Client: The target is the DNA-binding transcriptional regulator BolA from Alphaproteobacteria.

Target sequence: MSTKTQMEELLENAFSPIFMEVRDVSEAHAGHAGARPGEETHFEVDIISATFAGKSRVQSHRLIHEILQPLLRTTVHALALNVKSS

Starting minibinder: QVFVLKGGSPAYRRQMTKILFGVFEMYKEVLEATGSPEKAIQIVLKEARKKIKDPKKMKDITEFLKFLAQ

Predicted structure:
């Protein structure tokens, strides 16, 4: 199962989003430190969920990082987030 | 249920996501003001057509609004 798919499942299970877009952008970072050819290492996530209601940007980002820890500890080197409450 | 974009390059999907986030905020505001999902869809589509001429993007916007109104 790809890292992208694992990320989608973790986010869907934790946040039940109304909108979610996970983009593997590793190719745009090829040749930089931390890039590994053929590996999914750099991601962008855009997500809309009621779970983020009343939370600051920092709080929402921390919650997402906590959920994604299994991937951030292993394969994911960089994560860009754009979070909106529904 | 979760709305996801179907297909397109990462660049298209990034651009489209920015558009859909704005559409979402406008839909919520108009829905709150009118109390009618049907009216909110029409008003948001009218506003979107002023800025977006690409039929493919307008189709994605329309599908997202239908998803929100269900």

Consultant: Every structure and outcome here is a computed prediction, not an experimental measurement.

Client: What happens with L5K, R14S and F21M in the binder?

Consultant: Predicted binding is far weaker. In the starting design, loop residue L5 grazes the target's F19 and E21. On helix 1, R14 forms a salt bridge with target E44, and F21 rests against target F19, D46, I48, N82 and K84. The variant has no reliable placement, and the three effects can't be separated.

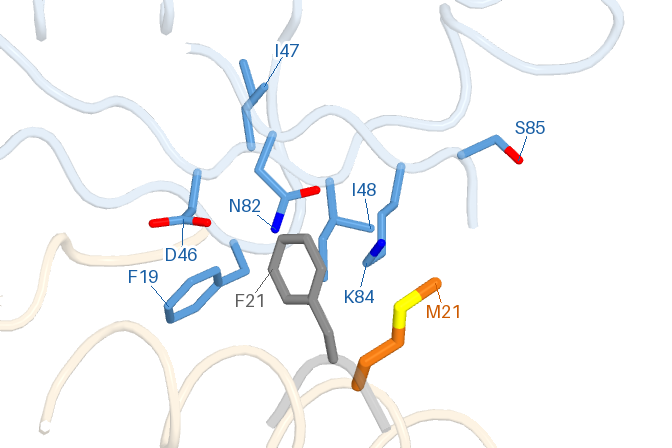
Binder mutation F21M, with the old side chain gray, the new one orange, and target residues including F19, I48 and K84 blue. Only one of the repeated predictions is pictured each time, with dashes for its possible hydrogen bonds; the discussion ignores those that don't recur across predictions.

Client: How about F3M, R14D and E25F?

Consultant: This is a much poorer predicted binder, with no dependable bound structure. The binder's loop residue F3 normally touches target F19 and makes backbone hydrogen bonds with target I18 and M20. R14D and E25F, both on helix 1, remove the charges that pair with target E44 and K84, which may contribute.

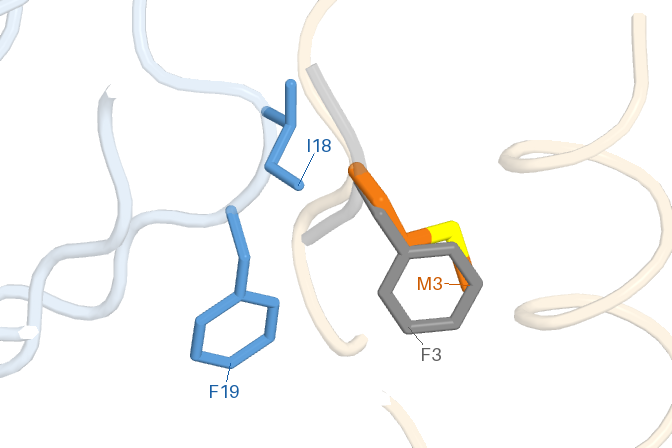
Binder mutation F3M beside target I18 and F19.

Client: And V2M alone?

Consultant: The modelled interface improves, and this becomes the current lead. Valine in this loop contacts target P17 and F19, while the longer methionine also reaches I18 and M20. That broader nonpolar contact plausibly outweighs the loss of binder F3's backbone hydrogen bond to target M20.

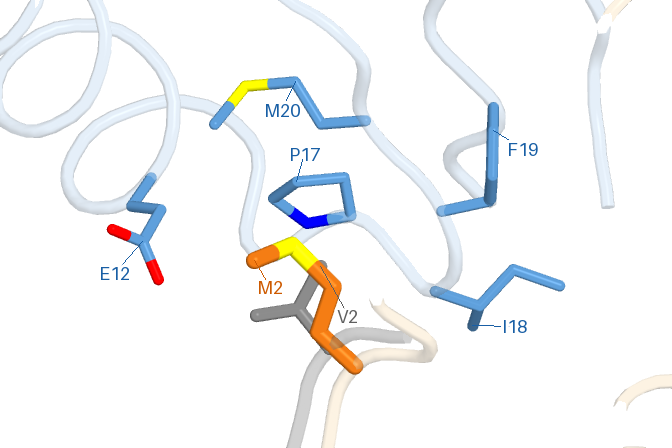
Binder mutation V2M with target E12, P17, I18, F19 and M20.

Client: What does F24W do on helix 1?

Consultant: It is expected to hurt badly. Phenylalanine lies against target I18, I48, S85 and S86. Tryptophan keeps similar neighbors and donates a hydrogen bond to the S85 backbone, so the contacts don't explain the drop. The larger ring may simply fit less well.

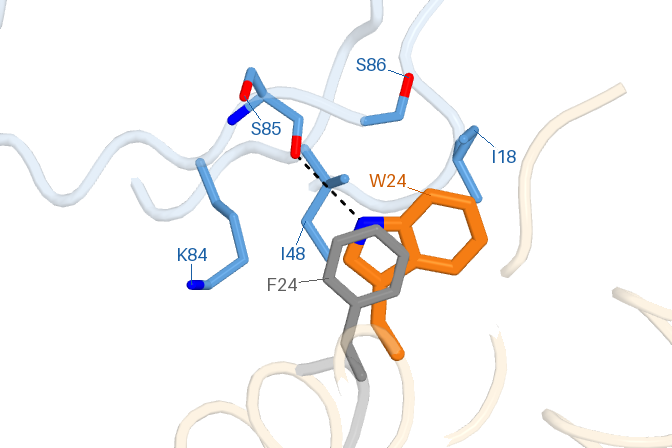
Binder mutation F24W among target I18, I48, K84, S85 and S86.

Client: What about R14I?

Consultant: The modelled interaction gets far weaker, and the binder can't be placed with confidence. Arginine lies against the target's like-charged R23, but also pairs with its E44. Isoleucine removes both the possible repulsion and the salt bridge, which suggests that the bridge matters more.

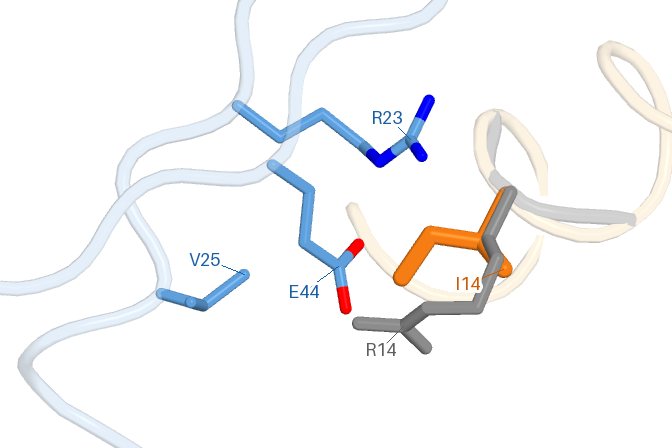
Binder mutation R14I, laid onto the earlier design's pose, near target R23, V25 and E44.

Client: How do R13D and T17R fare, both on helix 1?

Consultant: The modelled interface deteriorates sharply, leaving no trustworthy pose. Binder R13 normally forms a salt bridge with target E21, which aspartate would probably repel. Binder T17 sits against target F19 and D46, where arginine may be too bulky. Either mutation could be responsible.

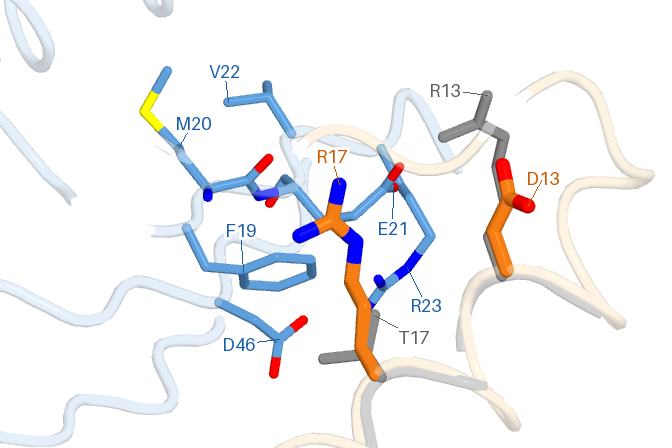
Binder mutations T17R and R13D, laid onto the earlier design's pose, with target residues including F19, E21 and D46.

Client: Suppose F21K, F24W and F67E come together?

Consultant: Predicted binding is much weaker, and no clear arrangement emerges. Charges replace the binder's F21, beside target F19 and I48, and its helix 3 residue F67, beside target I18. Burying charge against nonpolar groups is generally costly, though F24W is already very unfavorable alone.

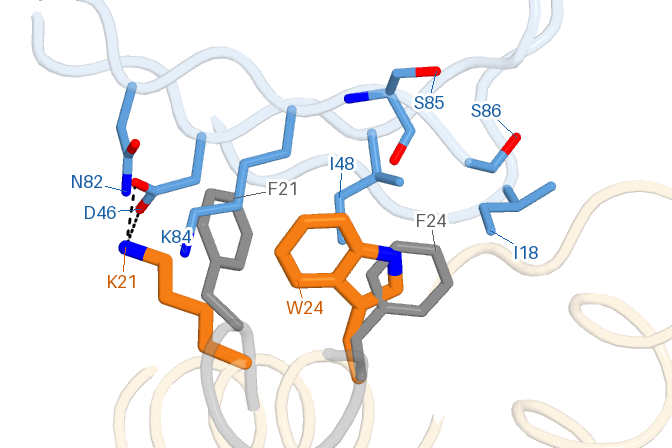
Binder mutations F21K and F24W facing target residues including I18, D46, I48 and K84.

Client: What comes of L20M and K28R on helix 1?

Consultant: The variant is a poorer predicted binder. Methionine touches target F19 just as leucine does. Binder K28 only brushes target S85, whereas arginine hydrogen-bonds to its backbone. These contacts offer no clear reason for the decline.

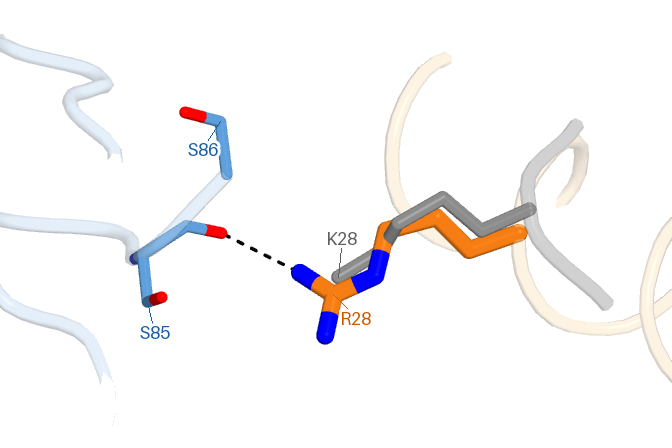
Binder mutation K28R near target S85 and S86.

Client: And Y12F with F21M?

Consultant: Predicted binding is stronger, so both join V2M in the current lead. Position 12 on helix 1 has no lasting target contact with either ring. Binder M21 meets the same target residues as phenylalanine: F19, D46, I48, N82 and K84. Nearby, binder T17 takes over close packing with target E21 from binder R13. Flexible methionine may settle in better, but neither mutation is isolated. The result does point toward L5K or R14S as the trouble in the first variant.

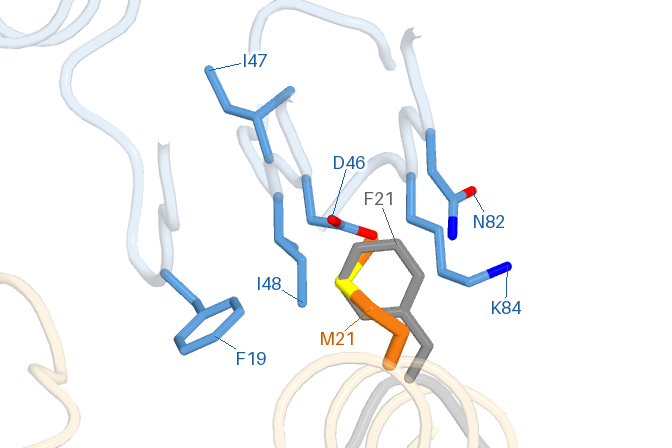
Binder mutation F21M with target F19, D46, I47, I48, N82 and K84.

Client: What do F3Y and R14K change?

Consultant: Predicted binding is about the same, and the current lead stays. Tyrosine keeps the backbone hydrogen bond to target I18 and the contact with target F19. Lysine preserves the salt bridge to target E44, consistent with positive charge being the useful feature at binder position 14.

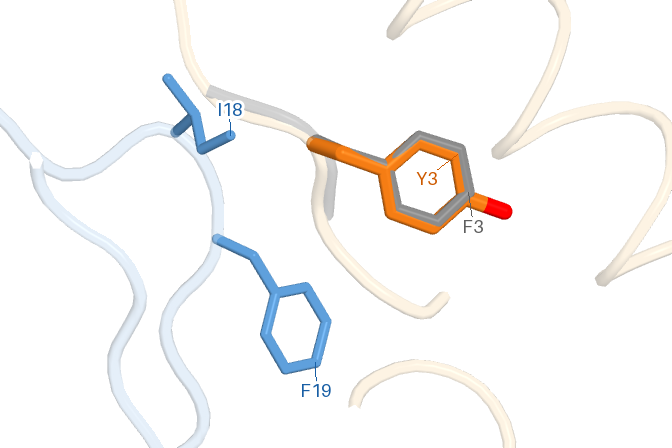
Binder mutation F3Y beside target I18 and F19.

Client: How about F3V, T17K and F67L?

Consultant: Together they are expected to hurt greatly, and the binder's position becomes uncertain. F3V and F67L remove rings that touch target F19 and I18, respectively. T17K puts a long, charged chain where threonine fits against target F19, E21 and D46. Lost packing and crowding are both plausible.

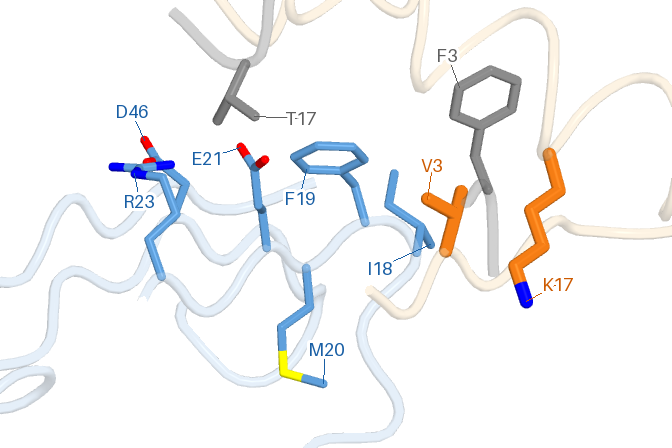
Binder mutations F3V and T17K with target residues including I18, F19, E21 and D46.

Client: What is the effect of S36D?

Consultant: The modelled interaction is essentially unchanged in strength, so the mutation isn't kept. Neither residue in this loop makes sustained contact with the target. Elsewhere, binder K18 gains a salt bridge with target D46 but also approaches the positive target R23, and those effects may cancel.

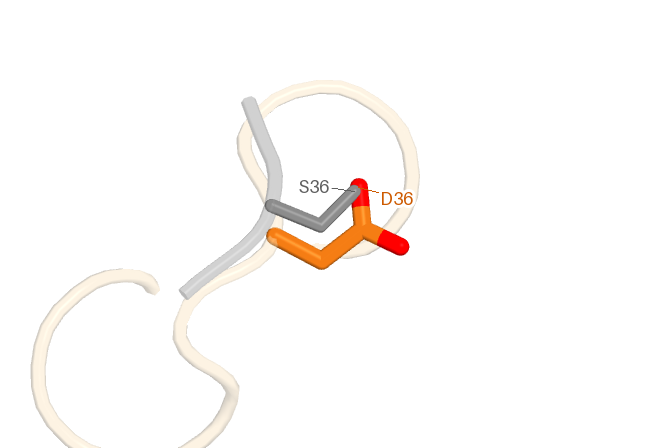
Binder mutation S36D, with no target residue close enough to be drawn.

Client: And L5P, M21L and F24I?

Consultant: That makes a far poorer predicted binder, without a credible docked structure. In the current lead, L5 touches target F19, M21 spans the patch around target I48, and F24 meets target I48, K84, S85 and S86. The replacements are all nonpolar, so shape probably matters, or proline may distort the loop.

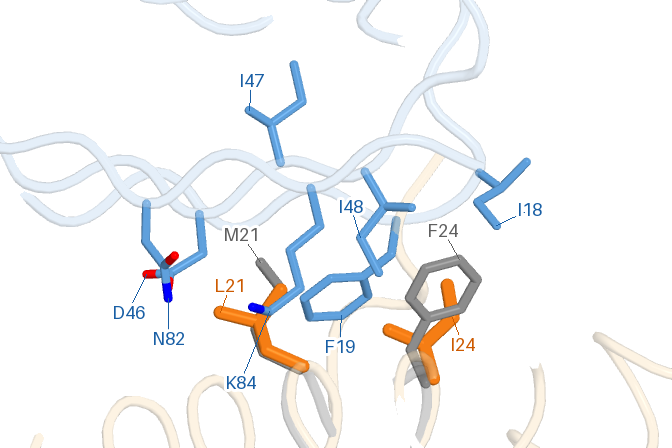
Binder mutations M21L and F24I, laid onto the earlier design's pose, near target residues including I18, F19 and I48.

Client: What happens with T17E, M21H and F24Y?

Consultant: The modelled interface deteriorates severely, and no pose is dependable. Glutamate would put negative charge beside the target's acidic E21 and D46. Histidine and tyrosine add polarity where the binder covers target I48. Any of these could contribute.

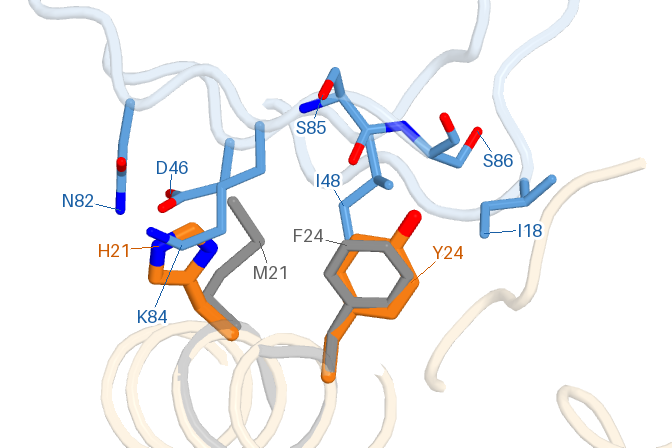
Binder mutations M21H and F24Y, laid onto the earlier design's pose, with target residues including I18, I48 and K84.

Client: What about T17S, K28E and K57M?

Consultant: The modelled interaction gets stronger, and all three enter the current lead. Serine stays against target F19 and E21 and adds hydrogen bonds to target R23 and D46. K28E gives up a hydrogen bond to the target's S85 backbone, while binder E25 regains its salt bridge with target K84. Position 57 on helix 3 has no persistent target contact before or after. Serine's bonds are an appealing explanation, but the credit belongs to the set.

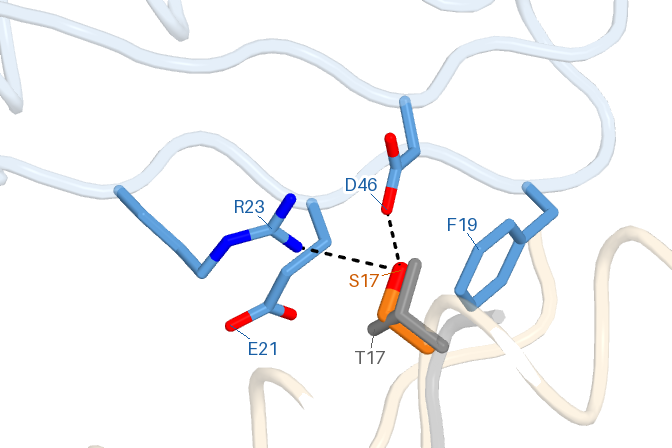
Binder mutation T17S among target F19, E21, R23 and D46.

Client: How does S17F fare?

Consultant: Predicted binding is weaker, so serine stays. The ring loses the hydrogen bonds to target R23 and D46, and lies against target F19, D46, I47, I48 and N82. The binder shifts: its M2 reaches target M20 and its M21 reaches target V83 and S85, but its F3, L20 and M21 all lose target F19. The extra bulk seems to pry the binder away from that ring.

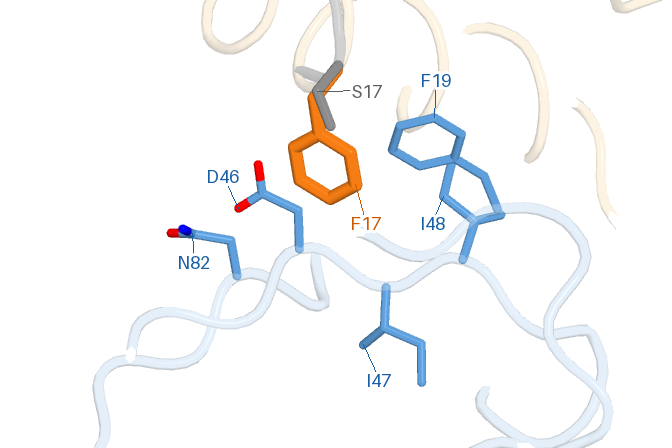
Binder mutation S17F, with the old binder laid onto the new pose, beside target F19, D46, I47, I48 and N82.

Client: Which design is best overall?

Consultant: The one carrying V2M, Y12F, T17S, F21M, K28E and K57M. It is a far better predicted binder than the start, with a confidently modelled interface.

Final sequence: QMFVLKGGSPAFRRQMSKILMGVFEMYEEVLEATGSPEKAIQIVLKEARKKIKDPKMMKDITEFLKFLAQ

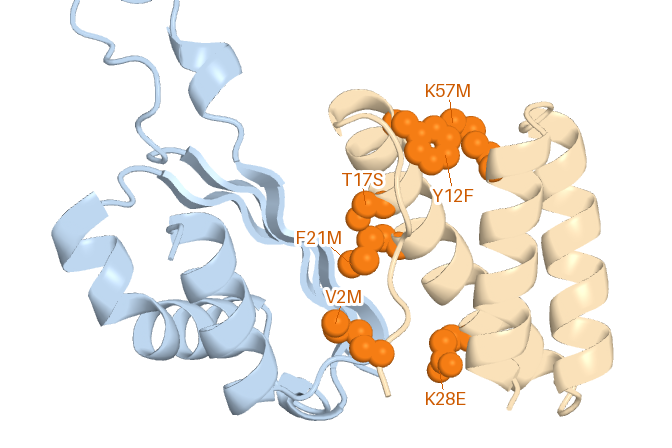
The whole final complex, with the target pale blue, the binder pale orange, and side chains that differ from the start as orange spheres.

Client: So what does this target want from a binder?

Consultant: The predictions favor nonpolar cover over the target's strand residues I18, F19 and I48. The binder's opening loop supplies methionine at 2, leucine at 5 and an aromatic residue at 3, whose backbone pairs with target I18. Helix 1 adds L20, M21 and F24, and helix 3 adds F64 and F67.

Around that patch, they favor complementary charges: binder R13 for target E21, arginine or lysine at 14 for target E44, and binder E25 for target K84. Binder position 17 appears to suit a small hydroxyl-bearing side chain, with serine reaching target R23 and D46.

The clearest things to avoid, each seen in a single mutation, are isoleucine in place of the positive charge at 14, tryptophan at 24 and phenylalanine at 17. Long, charged residues at 17 and polar ones at 21 also look unfavorable, though that evidence comes only from combined mutations.